Interviewer: The target is SH3 domain-binding glutamic acid-rich-like protein 3 isoform X2 from Bufo, possibly just one domain: MAGNLTFYMTSVTSSRETKSQQNEIKRILDSHGITYDSVDISIDKCLLDKMREKAGNPSAVPPQLFRGEKCIGF

The starting nanobody is: QVQLQESGGGLVQAGGSLRLSCAVSGSISSFLALDWYRQAPGKQRELVASLFDGVETNYADSVKGRFTITRDNAKNTVYLQMNSLKPEDTAVYYCHALRLLGGGTLRPDHYWGQGTQVTVSS

Co-folded model of the target and the binder:
């Protein structure tokens, strides 16, 4: 029924805000029983570039959430 | 300011049915999740039913097959149809909505209704 969700995140960050937001979104997805793929952009710059391409925003930063190519949130 | 208003609670005999409604101010389609929670006396609040991203529904095991969450976008209303009610379903039922606000970094906003009492007598 639903398309696959992809959660872009970074495991390497000095930002408390980024860590907090990523944890909260993960908690929300998990508590609602949602299946999703996590993509850690810190592993490879290609992943960061792909996230930004999907967002249509070269300044986009994690966390970001997509269903297929559609950005979720606003 | 988003407001959620529950209605439809009451007293019903075991085996009966009730339909709860949650009227949402503003556009219901803007929310990532629309949920029903419940809290029985002396227990923690638990997720009962969820409609996620308009397409995914999930239910607590204890209500699966008996409860159905739906929405009506035109009326900005979320429903919980509760069938085959049991005394164990007695609780205050809360409507909950979740929105992710963009603007660079996603920010979850949570909205709760005031609750409506459901009492199931044996």
């Amino acid at each position: 029924m639903a398309g696959n969700l992809t959660f872009y995140m970074t495991s390497v960050t000095s930002s408390r805000e980024t860590k907090s937001q990523q944890n909260e979104i993960k908690r929300i997805l998990d508590s609602h029983g949602i299946t999703y793929d996590s993509v850690d952009i810190s592993i490879d710059k290609c992943l960061l570039d792909k996230m930004r391409e999907k967002a249509g925003n070269p300044s986009a930063v994690p966390p970001q959430l997509f269903r297929g190519e559609k950005c979720i949130g606003f | 300011q988003v407001q959620l208003q529950e209605s439809g609670g009451g007293l019903v005999q075991a085996g009966g049915s009730l339909r709860l409604s949650c009227a949402v101010s503003g556009s219901i389609s803007s929310f990532l999740a629309l949920d029903w929670y419940r809290q029985a006396p002396g227990k923690q609040r638990e997720l009962v039913a969820s409609l996620f991203d308009g397409v995914e529904t999930n239910y607590a095991d204890s209500v699966k097959g008996r409860f159905t969450i739906t929405r009506d976008n035109a009326k900005n209303t979320v429903y919980l149809q509760m069938n085959s009610l049991k005394p164990e379903d007695t609780a205050v039922y809360y409507c909950h909505a979740l929105r992710l606000l963009g603007g660079g970094t996603l920010r979850p906003d949570h909205y709760w209704g005031q609750g409506t009492q459901v009492t199931v007598s044996s």

How does it sit?

Designer: With each chain numbered sequentially, CDR1 and CDR2 surround target His32, while binder Asp53 and Glu56 form salt bridges with target Arg67. CDR3 covers a hydrophobic patch including target Ile25, Ile28 and Leu65. All structures and effects on binding here are computed, not measured.

Interviewer: What happens with G104R+T105G? Gly104's backbone hydrogen-bonds to target Gln64, and Thr105 touches target Gln21 and Pro63.

Designer: Predicted binding increases, making this the running best. Arg104 keeps that bond and adds others to target Ser59 and Val61, despite the target's like-charged Arg52 nearby. Gly105 makes little contact but may let the loop settle. Neither mutation can be credited alone.

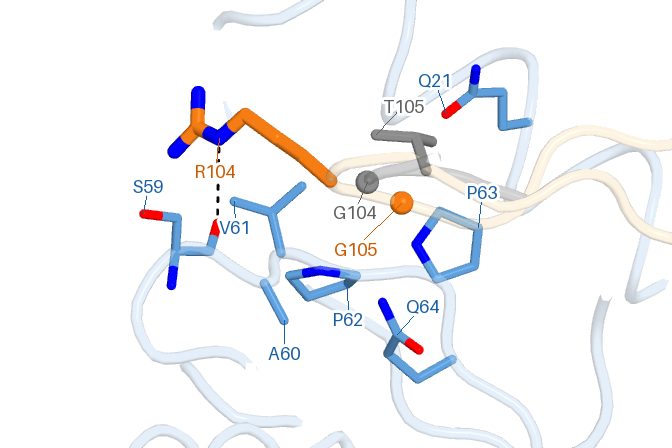
G104R+T105G near target Ser59, Val61 and Gln64, with old side chains gray, new ones orange and target residues blue. Only one of the repeated predictions is pictured each time, with dashes for its possible hydrogen bonds; some don't hold up in repeat predictions, and the text doesn't count them.

Interviewer: Leu101 grazes target Phe74. Is L101I favourable or unfavourable?

Designer: Neither; it is predicted to be neutral, so leucine stays. Isoleucine is equally peripheral, which probably explains why.

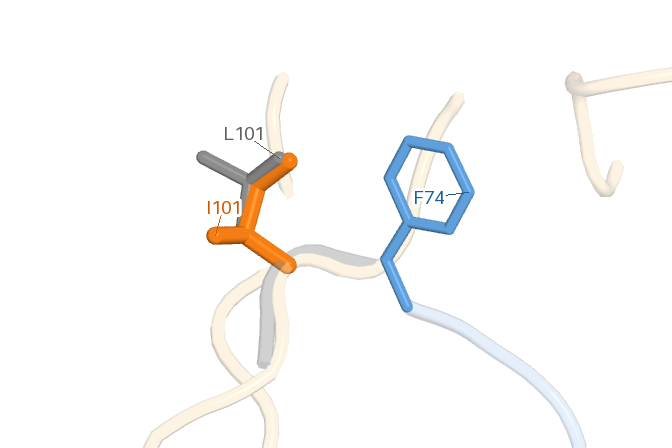
L101I beside target Phe74.

Interviewer: Arg99 rests against target Phe74. How does R99K fare?

Designer: About equally in the prediction, so arginine stays. Lysine has no stable contact, and binder Leu47 leaves target His32, apparently at little cost.

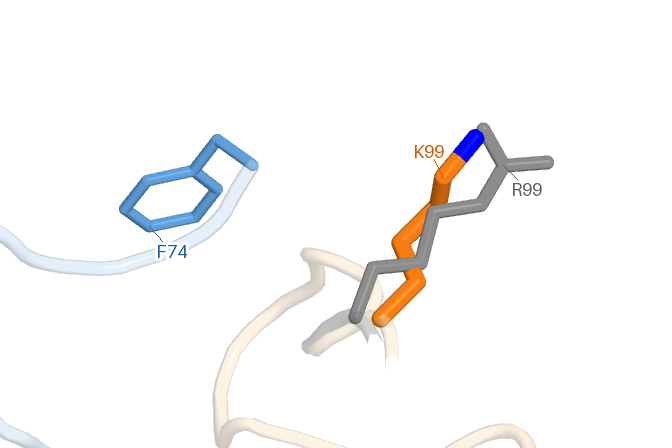
R99K with target Phe74.

Interviewer: Leu98 sits against target Ile28. What does L98I do?

Designer: Modelled binding increases, and this becomes the running best. Ile98 still meets Ile28, while binder Leu100 gains target Ile72 and Gly73, and binder Leu32 loses its packing against Ile72. Branching nearer the backbone may adjust how the loop lies.

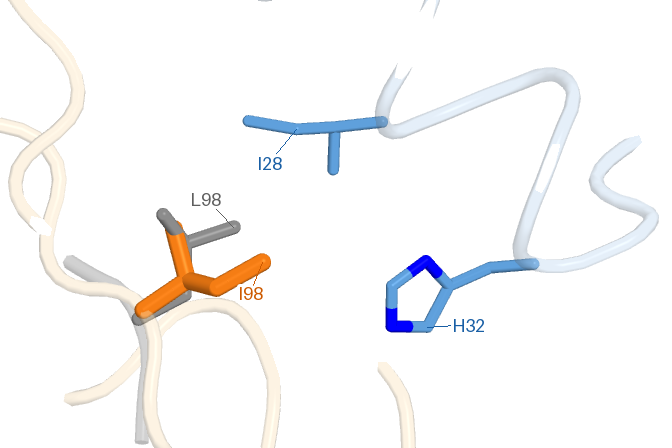
L98I near target Ile28 and His32.

Interviewer: Is E56I+I98V+G103V favourable? Glu56 contacts target Ile34 and Arg67, Ile98 meets target Ile28, and Gly103 grazes target Phe74.

Designer: It is predicted to be strongly unfavourable and is dropped. Ile56 keeps Ile34 but loses the salt bridge, Val98 scarcely reaches Ile28, and Val103 brushes target Asn57. Lost charge pairing and thinner packing could both contribute.

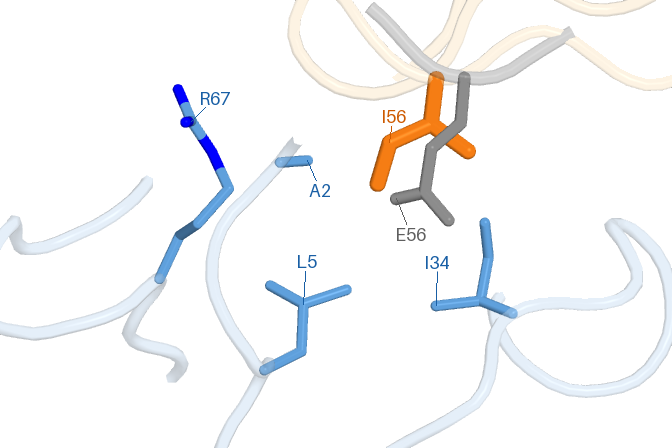
E56I near target Ile34 and Arg67.

Interviewer: How does E56I+L101G fare? Glu56 has those same partners, and Leu101 now has no stable contact.

Designer: Worse in the prediction, so it is set aside. The Arg67 bridge goes again, as do binder Arg104's backbone bonds, although binder Asp53 gains a bridge to target Lys70. Losing the acid is a plausible cause, but it is not isolated.

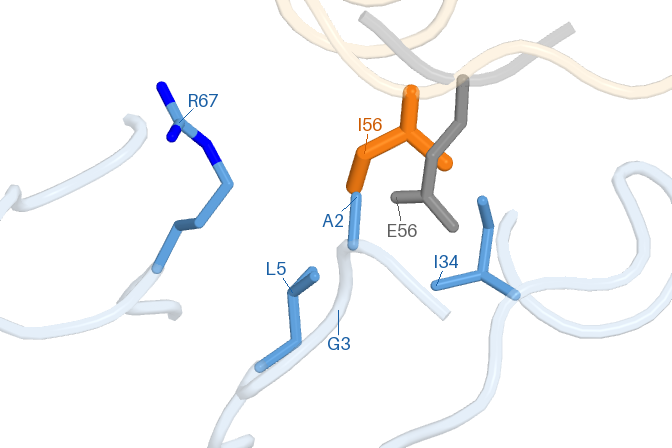
E56I with target Leu5, Ile34 and Arg67.

Interviewer: What happens with L32G+A33S+L101G? Binder Leu32 skims target Ile28, Leu65 and Ile72, Ala33 touches target His32, and Leu101 has no steady partner.

Designer: Predicted binding increases, and all three enter the running best. Ser33 hydrogen-bonds to target His32, the glycines make little or no contact, and binder Asp53 gains target Lys70. A small hydroxyl may suit histidine's polar ring, though the glycines could also help.

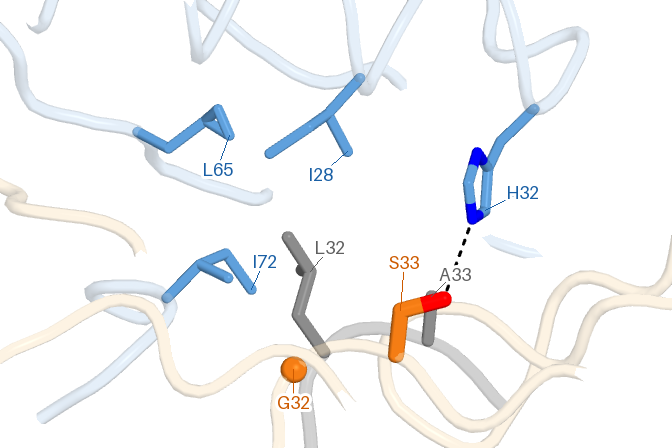
L32G+A33S near target Ile28, His32 and Ile72.

Interviewer: Is I98V+L106S+P108V favourable? Ile98 meets target Ile28, and Pro108 meets target Glu24, Ile25 and Ile28. Leu106 nestles among target Ile25, Pro63, Gln64, Leu65 and Phe74.

Designer: Strongly unfavourable, as modelled, and it is discarded. Ser106 has only a backbone bond to target Gln21, and neither valine packs well against Ile28. Stripping hydrophobic cover from this patch probably hurts.

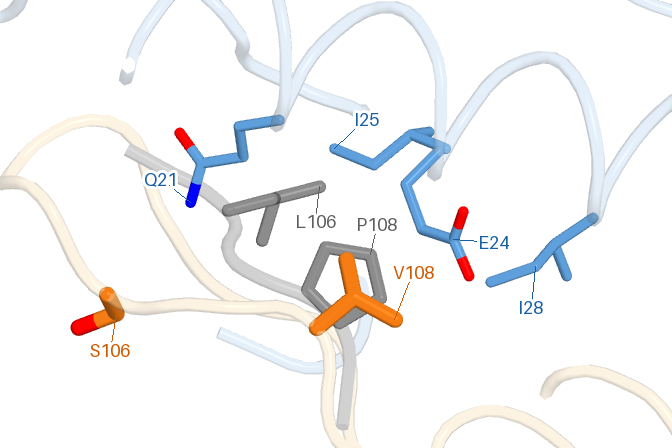
L106S+P108V near target Gln21, Glu24 and Ile25, with the old binder laid onto the new pose.

Interviewer: How does V55F+N58F+I98L fare? The current residues touch target Ala2, His32 and Ile28, respectively.

Designer: It is predicted to fare worse and is not kept. Phe55 meets target Arg67, Phe58 adds target Gly33, and Leu98 retains Ile28. Binder Ser33 and Asp35 each lose a contact with target His32, perhaps through crowding. The variant also reverses the helpful L98I.

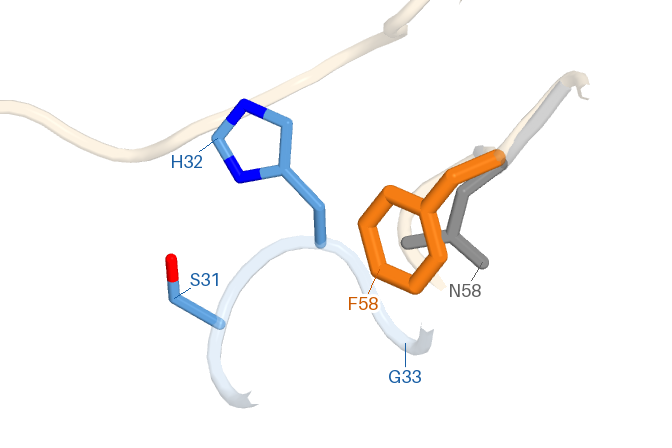
N58F beside target His32 and Gly33.

Interviewer: What does L106V do alone? Leu106 fills that hydrophobic patch and shares a backbone bond with target Pro63.

Designer: Computed binding decreases sharply, so leucine stays. Valine only brushes target Gln21, and binder Arg104 loses its hydrogen bonds. Leucine's reach seems to anchor this stretch of CDR3.

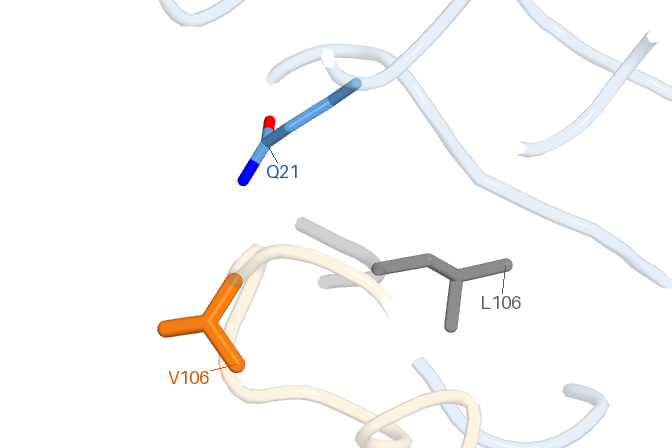
L106V near target Gln21, with the old binder laid onto the new pose.

Interviewer: Is S33L+D35Y+H110K favourable? Ser33 and Asp35 hydrogen-bond to target His32, while His110 bonds to target Glu24 and touches Ile28.

Designer: The prediction is strongly unfavourable, so it is dropped. Leu33 moves to target Ile28, Tyr35 still bonds to His32, and Lys110 forms a salt bridge with Glu24. The pose shifts, possibly because the larger CDR1 residues need more room.

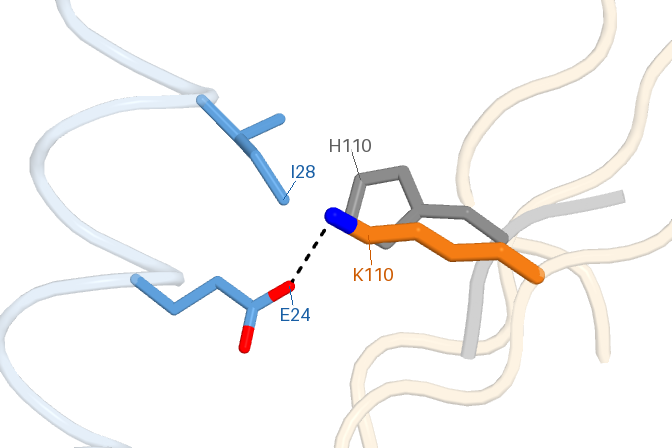
H110K beside target Glu24 and Ile28.

Interviewer: How does G103V+R104I fare? Gly103 grazes target Phe74, and Arg104 bonds to target Ser59, Val61 and Gln64.

Designer: Far worse in the prediction, and the running best stands. Val103 remains marginal, and Ile104 has no stable contact. Isoleucine's side chain cannot hydrogen-bond, and adjacent branched residues may strain the loop.

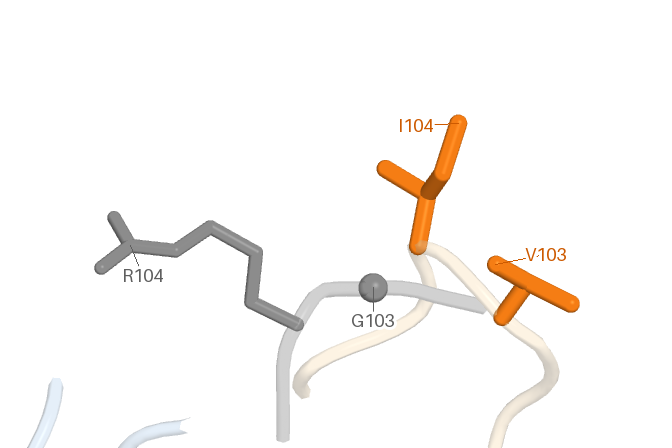
G103V+R104I with the old binder laid onto the new pose and no target residue close enough to draw.

Interviewer: Asp35 lies against target His32 and hydrogen-bonds to it. What happens with D35V?

Designer: Predicted binding falls steeply, so aspartate stays. Valine hardly reaches the histidine, the pose shifts, and binder Asp53 and Arg104 lose contacts. This polar pairing probably helps position the whole nanobody.

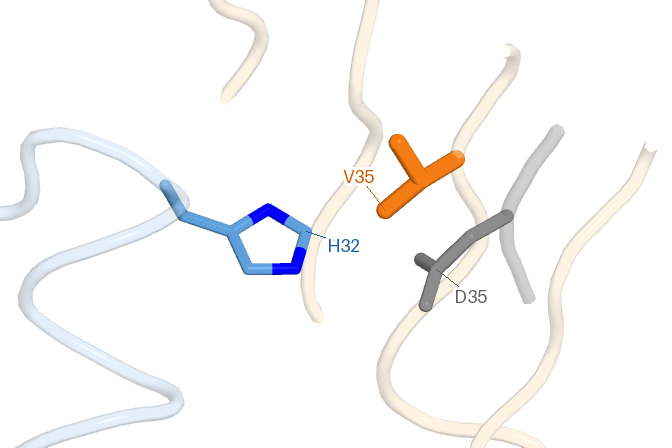
D35V beside target His32.

Interviewer: Is S33A+R104G favourable? Ser33 bonds to target His32, and Arg104 to target Ser59, Val61 and Gln64.

Designer: It is computed to be strongly unfavourable and is discarded. Ala33 still touches His32, and Gly104 keeps the backbone bonds to Val61 and Gln64. Their bonds to His32 and Ser59 disappear, suggesting that one or both side chains matter.

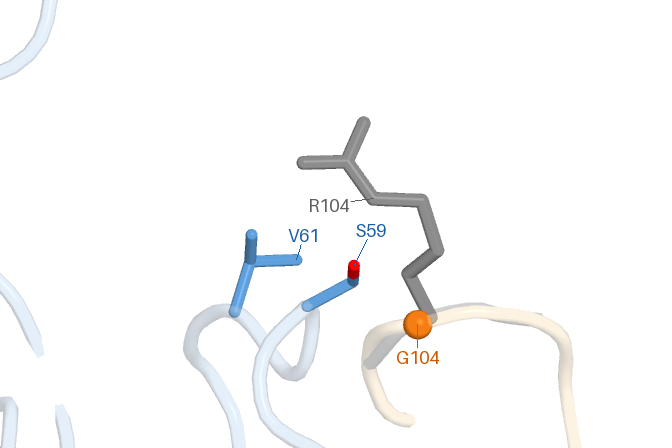
R104G near target Ser59 and Val61.

Interviewer: Ser50 also touches target His32. How does S50L fare?

Designer: Far worse, as modelled, so serine stays. Leucine still meets the histidine, but binder Asn58 loses it, and CDR3 loses contacts with target Ser59 and Phe74. Space here is probably tight.

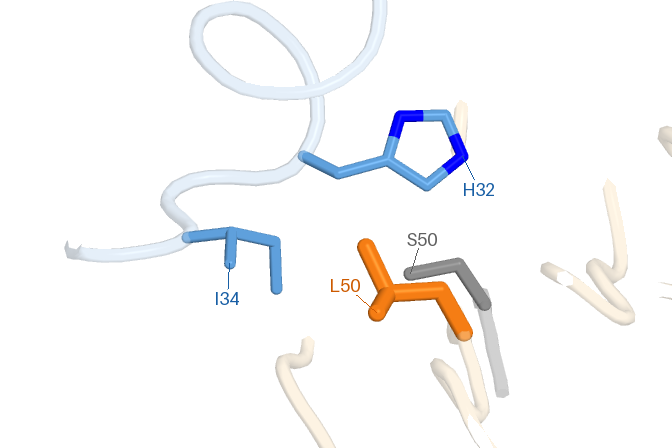
S50L near target His32 and Ile34.

Interviewer: What happens with S50E+P108H+H110Y? Ser50 meets target His32, while Pro108 and His110 lie along the target helix at Glu24 and Ile28.

Designer: Predicted binding decreases greatly, and the variant is dropped. Its placement is too uncertain for contacts to explain why.

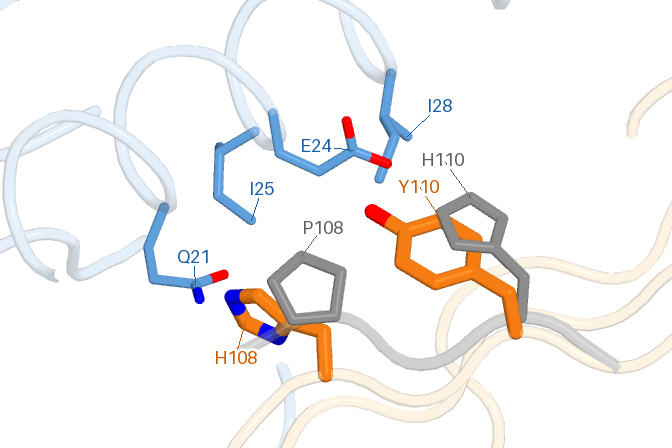
P108H+H110Y near target Glu24, Ile25 and Ile28, with the variant laid onto the earlier design's pose.

Interviewer: Is N58H+G103L favourable? Asn58 touches target His32, and Gly103 grazes target Phe74.

Designer: It looks neutral in the prediction and is not adopted. His58 keeps His32 and adds target Gly33, while Leu103 only brushes target Asn57. Both positions seem to allow some variation.

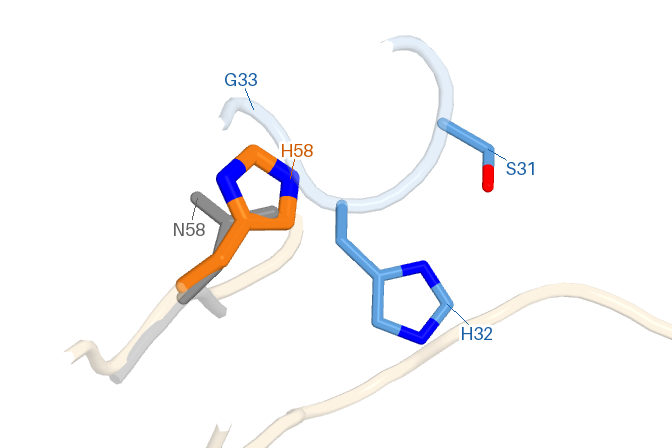
N58H beside target His32 and Gly33.

Interviewer: Which design is best overall?

Designer: The one carrying L32G+A33S+L98I+L101G+G104R+T105G, predicted to bind far better than the start, with a confidently modelled interface: QVQLQESGGGLVQAGGSLRLSCAVSGSISSFGSLDWYRQAPGKQRELVASLFDGVETNYADSVKGRFTITRDNAKNTVYLQMNSLKPEDTAVYYCHAIRLGGGRGLRPDHYWGQGTQVTVSS

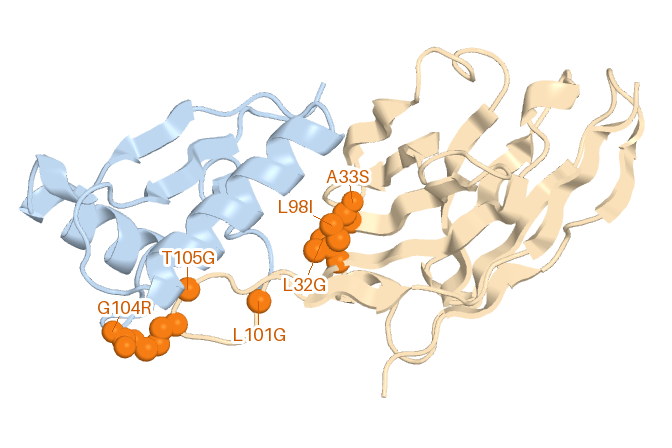
The final complex, with the target pale blue, the binder pale orange and side chains that differ from the start as orange spheres.

Interviewer: What does this target want from a binder?

Designer: Around target His32, the predictions favour small polar side chains, most clearly binder Asp35 and Ser50, and probably Ser33. On the hydrophobic patch they favour leucine's full reach at binder position 106 and isoleucine at 98, with Pro108 and His110 alongside on the helix.

With less certainty, because those mutations come in groups, they favour binder Arg104 beside Gly105 for bonding to the target backbone, and an acid at 56 facing target Arg67. Binder Phe52 and Asp53 add packing and salt bridges but are never varied.

They argue against crowding target His32, shortening binder Leu106, or trading polar anchors for hydrophobic residues. An added contact, even a salt bridge, need not improve predicted binding when the surrounding fit is disturbed.